# Replacements in a minibinder against nicotinamide-nucleotide amidase

The target was a nicotinamide-nucleotide amidase from Micromonosporaceae. Its site combined a strand with a neighboring helix, offering hydrophobic side chains, accessible backbone and several charges.

Target sequence: MLPEEIVANLFKRHGLTLATAESLTGGMVGERVTSVPGASAYYLGGVITYATEAKRDVLGVSADVLRTDGPVSSRAASEMALRASERFGSSVGVATTGVAGPAMQDGHPVGTLFVGICCHGQVRCLPFRGPDGSREEIRRWASEMALNAVIDAVRDARPVGDR

Starting 78-residue binder: SKAEEQKLINKIRVLFFKGYGSNGKEISEDEIVKELDVLIKLNPEFAAAKKKLVEATSPKDKAEAEAVLNTALYSAAR

Backbone model:
């Protein structure tokens, strides 16, 4: 079963909603989510904040975070996820930022990935380091990591006390 | 068995997720290494990632080792 199909089943079953904020993945996370028929029941939408300034101006990521940590950072990913969730009114927000290549960015090697997750008021970031690969391979891999992180966030956010 | 390996991978993924989500300090490196030692008996591919984690001596190298390990955990379901 593909990650996007698992997301569909989990979100429908639990009555959750999803929003995305994407940088290096360029819309691939949203594309994969919407490739599953019936995604309109739980996917509210997303933004592609590809430029650093768009992260601030469109999503409201802190100017201080972007100046001190940069657009490829755990704090940027976390704020992107939070702001996507707030802007769409979703239960869960997921964000991607990193380096697809072929060049490094701000000292970050190709394959650097931060996935931000906002779920039930808790904001988290999962770091990843992808293998060598083409720009297209890295972007696809990054979208898969984001979807897997969404799955884990939903499963972790359903504690034993909610039985 | 493959089922045992996947259950252990999922357990370690949950431990990592908790550690990153709650301020990064609720799960000790020793606890992760303990679970990794069990996993490596089932899948030796994780040995390199464990080695990188325990040998890291700077915050930068530690962060890199954590990213590499997290990537391996999320990829091994294939």
């Amino acid at each position: 079963m593909l990650p996007e199909e698992i997301v569909a089943n989990l979100f429908k079953r639990h009555g959750l909603t999803l929003a995305t904020a994407e940088s290096l993945t360029g819309g691939m996370v949203g594309e994969r989510v919407t490739s599953v028929p019936g995604a309109s029941a739980y996917y509210l939408g997303g933004v592609i904040t590809y430029a650093t300034e768009a992260k601030r101006d469109v999503l409201g990521v802190s100017a201080d975070v972007l100046r001190t940590d940069g657009p490829v950072s755990s704090r940027a990913a976390s704020e992107m996820a939070l702001r996507a969730s707030e802007r769409f009114g979703s239960s869960v927000g997921v964000a991607t930022t990193g380096v697809a290549g072929p060049a490094m960015q701000d000292g970050h090697p190709v394959g650097t990935l931060f996935v931000g997750i906002c779920c039930h008021g808790q904001v988290r970031c999962l770091p990843f380091r992808g293998p060598d690969g083409s720009r297209e391979e890295i972007r696809r891999w990054a979208s898969e990591m984001a979807l897997n992180a969404v799955i884990d966030a939903v499963r972790d956010a359903r504690p034993v006390g909610d039985r | 068995s493959k089922a045992e390996e996947q259950k252990l991978i999922n357990k370690i993924r949950v431990l990592f997720f908790k550690g990153y989500g709650s301020n990064g300090k609720e799960i000790s490196e020793d606890e992760i290494v303990k679970e990794l030692d069990v996993l490596i008996k089932l899948n030796p591919e994780f040995a390199a990632a464990k080695k990188k984690l325990v040998e890291a001596t700077s915050p930068k190298d530690k962060a890199e080792a954590e990213a590499v390990l997290n990537t391996a955990l999320y990829s091994a379901a294939r």

The binder used helices 1 and 4 to cover target L126, P127 and F128, flanked by target R124, R129, D152 and D156. All structures and effects on binding came from computed models of the complex, not from measurements. Each design was made from, and compared with, the best so far, called the incumbent.

## R13Y and V68P

Binder R13 in helix 1 formed a salt bridge with target D152, while V68 in helix 4 grazed target R129. Replacing both was expected to reduce affinity sharply. No reliable binding pose emerged. Losing the charge pair or putting proline into a helix could each have been responsible.

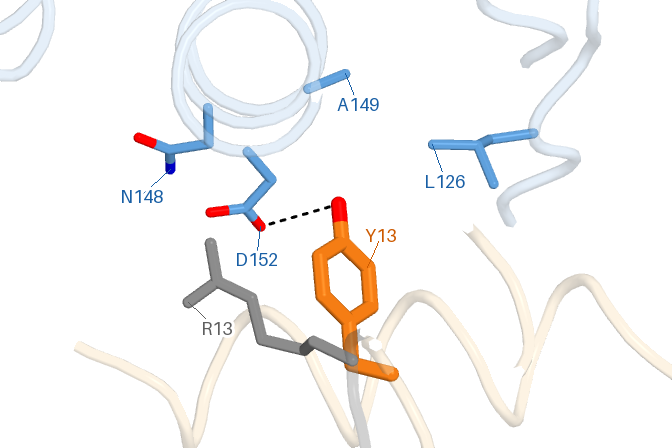
R13Y near target D152 and N148, with the old side chain gray, the new one orange and target residues blue. Each close-up shows one of several predicted models, with close polar atoms joined by dashes; the description keeps to bonds found in a majority of the models.

## Y74L

Binder Y74 in helix 4 lay against target F128, M145, N148 and D152, and hydrogen-bonded to D152. With leucine, a large drop in affinity was expected. The binder could not be placed confidently, probably because leucine lacked the ring's reach and the hydroxyl.

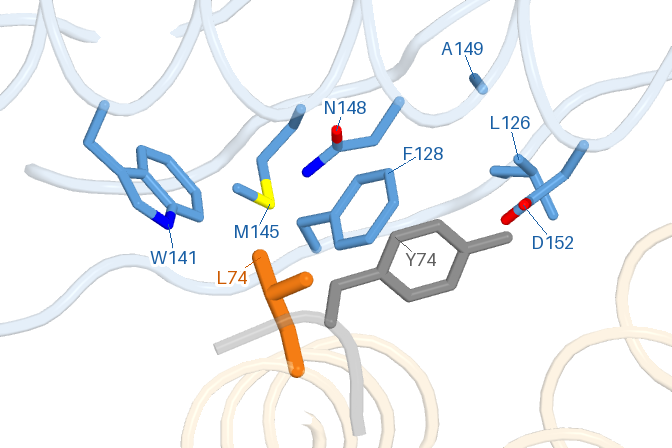
Y74L among target F128, M145, N148 and D152.

## Y20F and Y74E

Binder Y20 in helix 1 rested on target L126 and P127, and Y74 spanned the target's strand and helix. This pair was expected to reduce affinity greatly, and the pose became uncertain. Glutamate plausibly lost aromatic packing and repelled target D152, although its effect was not isolated.

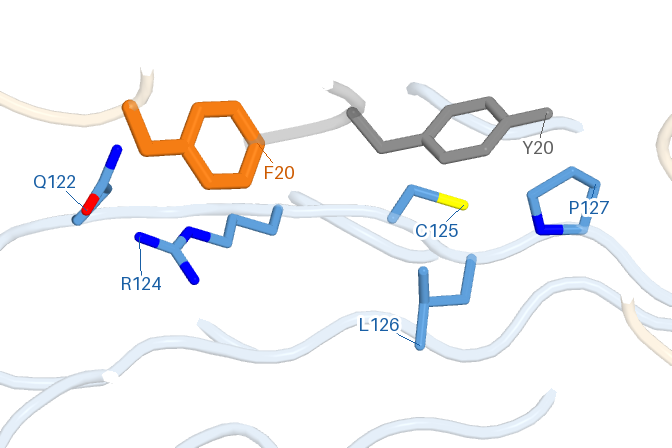
Y20F laid onto the incumbent's pose, beside target L126 and P127.

## F17I and G21A

Binder F17 in helix 1 touched target R124, L126, A153 and D156, while loop residue G21 made a backbone hydrogen bond to target Q122. Expected affinity stayed about the same.

I17 packed against target R124, L126 and D152 and made a backbone hydrogen bond to R124, while A21 only brushed target V123 and R124. The new contacts may have offset those lost.

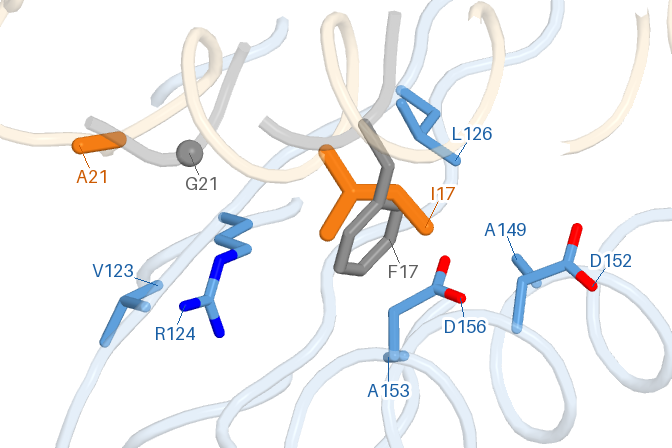
F17I and G21A near target V123, R124, L126 and D152.

## F17W

Binder F17, seated between the target's strand and helix, became tryptophan. The replacement was expected to leave affinity essentially unchanged. W17 kept the old partners, reached target I117 and made a backbone hydrogen bond to target R124. In this background, the position apparently accepted several bulky hydrophobic shapes.

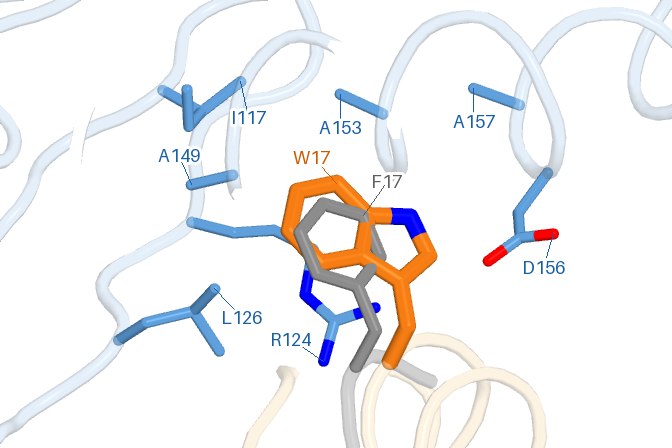
F17W among target I117, R124, L126, A153 and D156.

## G21F

Phenylalanine replaced binder G21, whose backbone had bonded to target Q122. No appreciable change in affinity was expected. F21 leaned on target Q122 and R124, perhaps trading the hydrogen bond for packing of similar value.

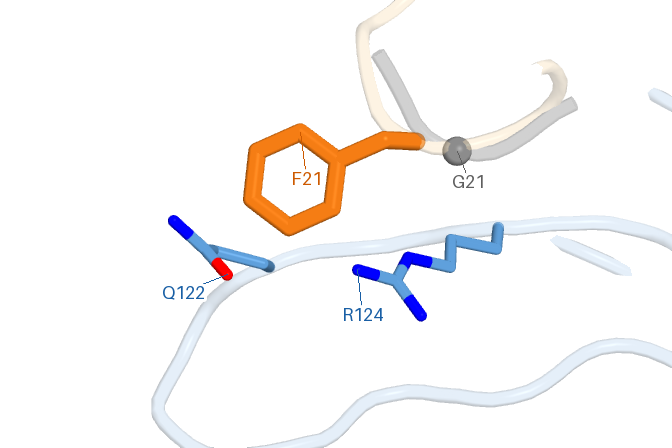
G21F beside target Q122 and R124.

## G21Q

The same binder glycine next to target Q122 became glutamine. Predicted affinity held level. Q21 lay against target R124. With small, aromatic and polar replacements faring alike, this loop position seemed to have little preference.

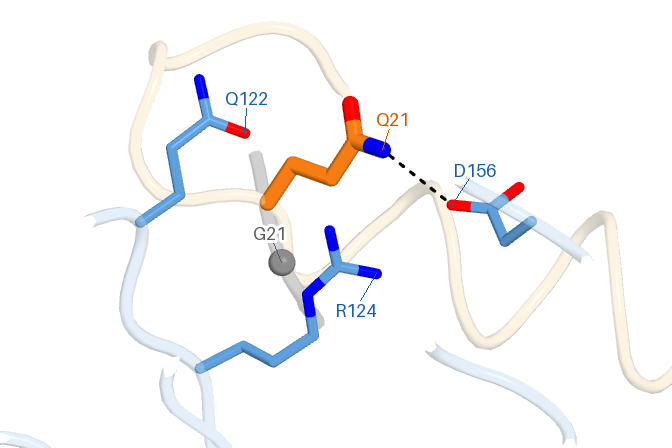
G21Q near target Q122, R124 and D156.

## T71V and Y74F

In helix 4, binder T71 touched target R129 and hydrogen-bonded to its backbone, while Y74 bonded to target D152. Removing both hydroxyls was expected to reduce affinity. The model gave no dependable pose. Since the shapes were largely preserved, at least one hydrogen bond probably mattered.

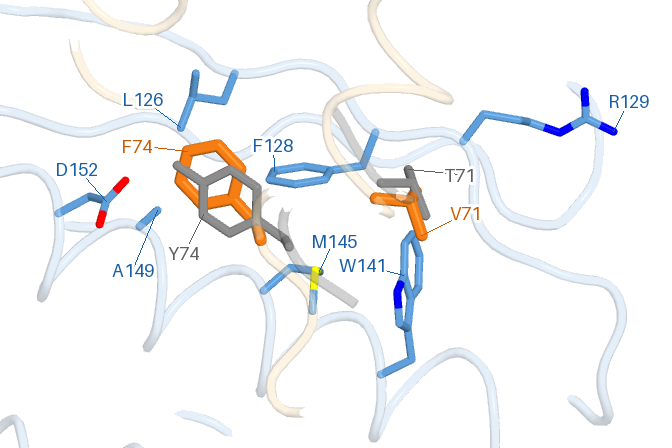
T71V and Y74F near target F128, R129, M145 and D152.

## N70L

Binder N70 in helix 4 hydrogen-bonded to the backbone of target P127 and touched target F128. Leucine was expected to enhance affinity, and this design became the incumbent.

L70 packed against target L126, P127 and F128. The amide may have been poorly suited to this hydrophobic patch, where one hydrogen bond might not repay the cost of shedding water.

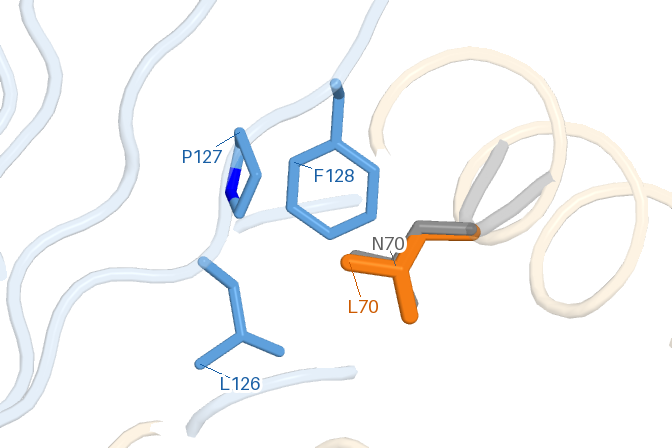
N70L against target L126, P127 and F128.

## K18L and Y20F

In the incumbent's helix 1, K18 touched target D156 and Y20 touched target P127. Together, the replacements were expected to reduce affinity.

L18 made no lasting contact, whereas F20 covered target L126 and P127. Binder R13 gained packing with target D152, but binder F17 and V68 lost theirs with target D156 and R129, respectively. Removing a positive charge near D156 was a plausible cause, though it was not tested alone.

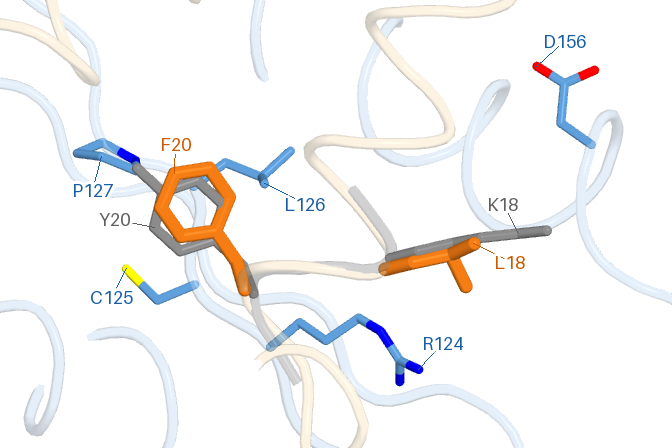
K18L and Y20F near target L126, P127 and D156.

## A67M

Binder A67 in helix 4 sat against target P127 and F128. Lower affinity was expected with methionine.

M67 kept both partners and added target R129. New backbone hydrogen bonds joined binder G21 to target C125 and binder S22 to target S78. These gains did not explain the result, though the longer side chain may have shifted the binder into a poorer fit.

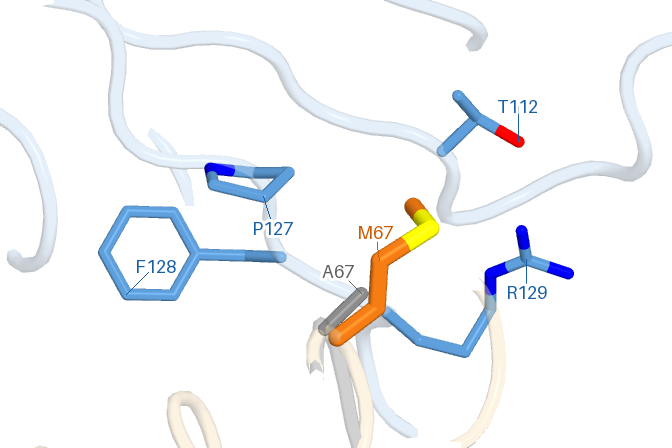
A67M beside target P127, F128 and R129.

## E64Q and A67L

Binder E64 in helix 4 packed and formed a salt bridge with target R129, one turn from where A67 met target P127 and F128. The design was expected to reduce affinity severely. No convincing complex was predicted. The lost charge, crowding at position 67, or both could have contributed.

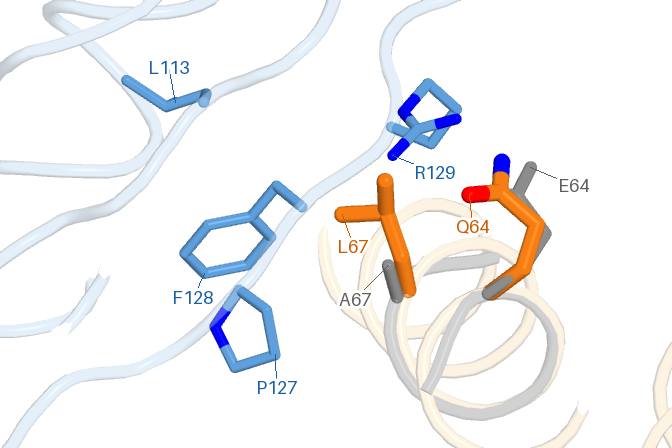
E64Q and A67L laid onto the incumbent's pose, near target P127, F128 and R129.

## E66F and L70G

In helix 4, binder E66 had no consistent target contact, while L70 covered target L126, P127 and F128. This pair was expected to enhance affinity greatly, and both replacements were carried forward in the new incumbent.

F66 also lacked a consistent contact, and G70 only skimmed target F128. The gains appeared elsewhere: binder F16 reached target L126 and P127, and binder A67 formed a backbone-to-backbone hydrogen bond with target R129.

Glycine usually destabilizes helices, but here it may have let the binder settle closer. On that reading, leucine had suited the patch better than asparagine, while removing the side chain let neighbors fit better still. Neither replacement was tested alone, so F66 might also have contributed.

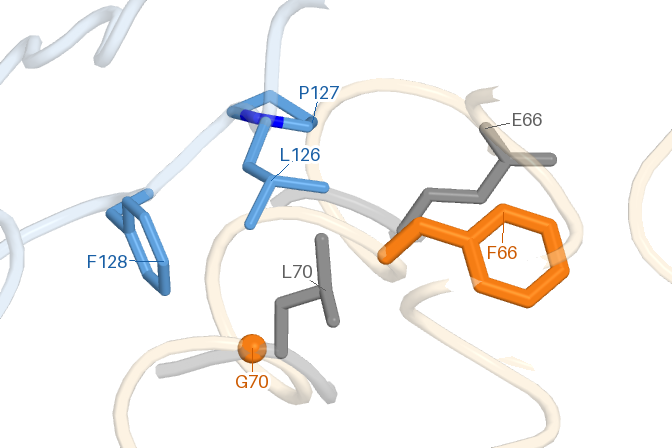
E66F and L70G with target L126, P127 and F128.

## K7A and F17W

Binder K7 in helix 1 had no regular target partner. F17 now touched target R124, L126, D152, A153 and D156, with a backbone hydrogen bond to R124. A large reduction in affinity was expected from replacing both.

A7 likewise had no regular partner. W17 reached target I117 but lost D152 and D156, and binder K18 lost its salt bridge to target D156. Tryptophan had been tolerated earlier, so the revised interface may have had less room for it, or K7A may have acted indirectly.

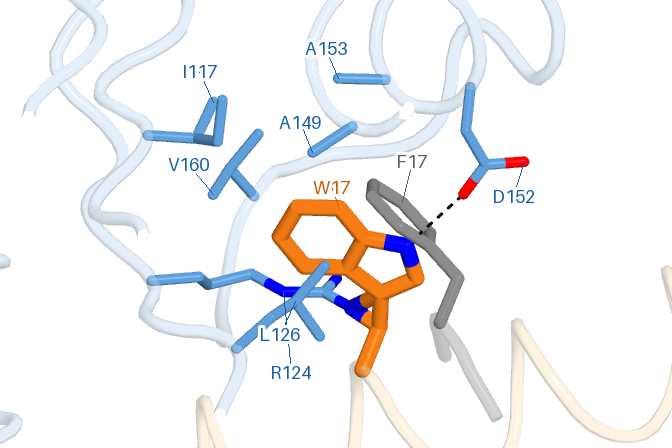
F17W among target I117, R124, L126 and A153.

## A67D and S75Y

Binder A67 nestled against target P127, F128 and R129, bonding to the R129 backbone. Farther along helix 4, S75 lightly touched target W141 and M145. Affinity was expected to fall steeply, and no trustworthy pose remained. Burying aspartate against the strand was a likely penalty, although tyrosine's bulk could also have interfered.

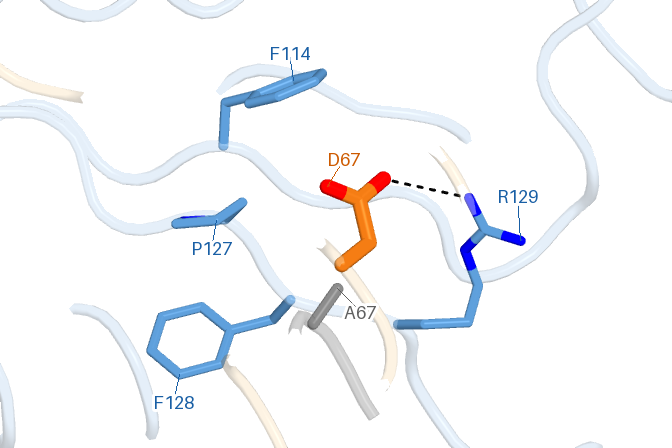
A67D near target F114, P127, F128 and R129.

## What the target wanted from a binder

The best design carried E66F and N70G relative to the start. It had a confidently modelled interface and was expected to bind far more strongly.

Final sequence: SKAEEQKLINKIRVLFFKGYGSNGKEISEDEIVKELDVLIKLNPEFAAAKKKLVEATSPKDKAEAFAVLGTALYSAAR

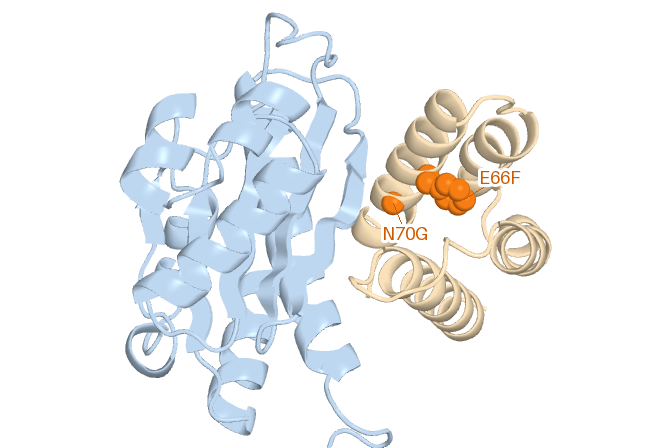
The final complex, with the target pale blue, the binder pale orange and side chains differing from the start as orange spheres.

On binder helix 1, the predictions favored hydrophobic side chains over the target strand around L126, supplied by F16, F17 and Y20. Beside them, positive R13 and K18 paired with target D152 and D156. Binder loop position 21 appeared permissive.

On helix 4, they favored tyrosine at 74, combining broad packing with a hydrogen bond to target D152. Binder E64 and T71 engaged target R129 through its charge and backbone, respectively. Small residues faced the strand best, with alanine at 67 and glycine at 70, the latter tested only alongside F66.

The predictions disfavored designs with bulk or charge at binder position 67, proline in helix 4, or losses of the interface hydroxyls and charge pairs, although much of that evidence came from paired replacements. Tryptophan at 17 offered no expected advantage over phenylalanine.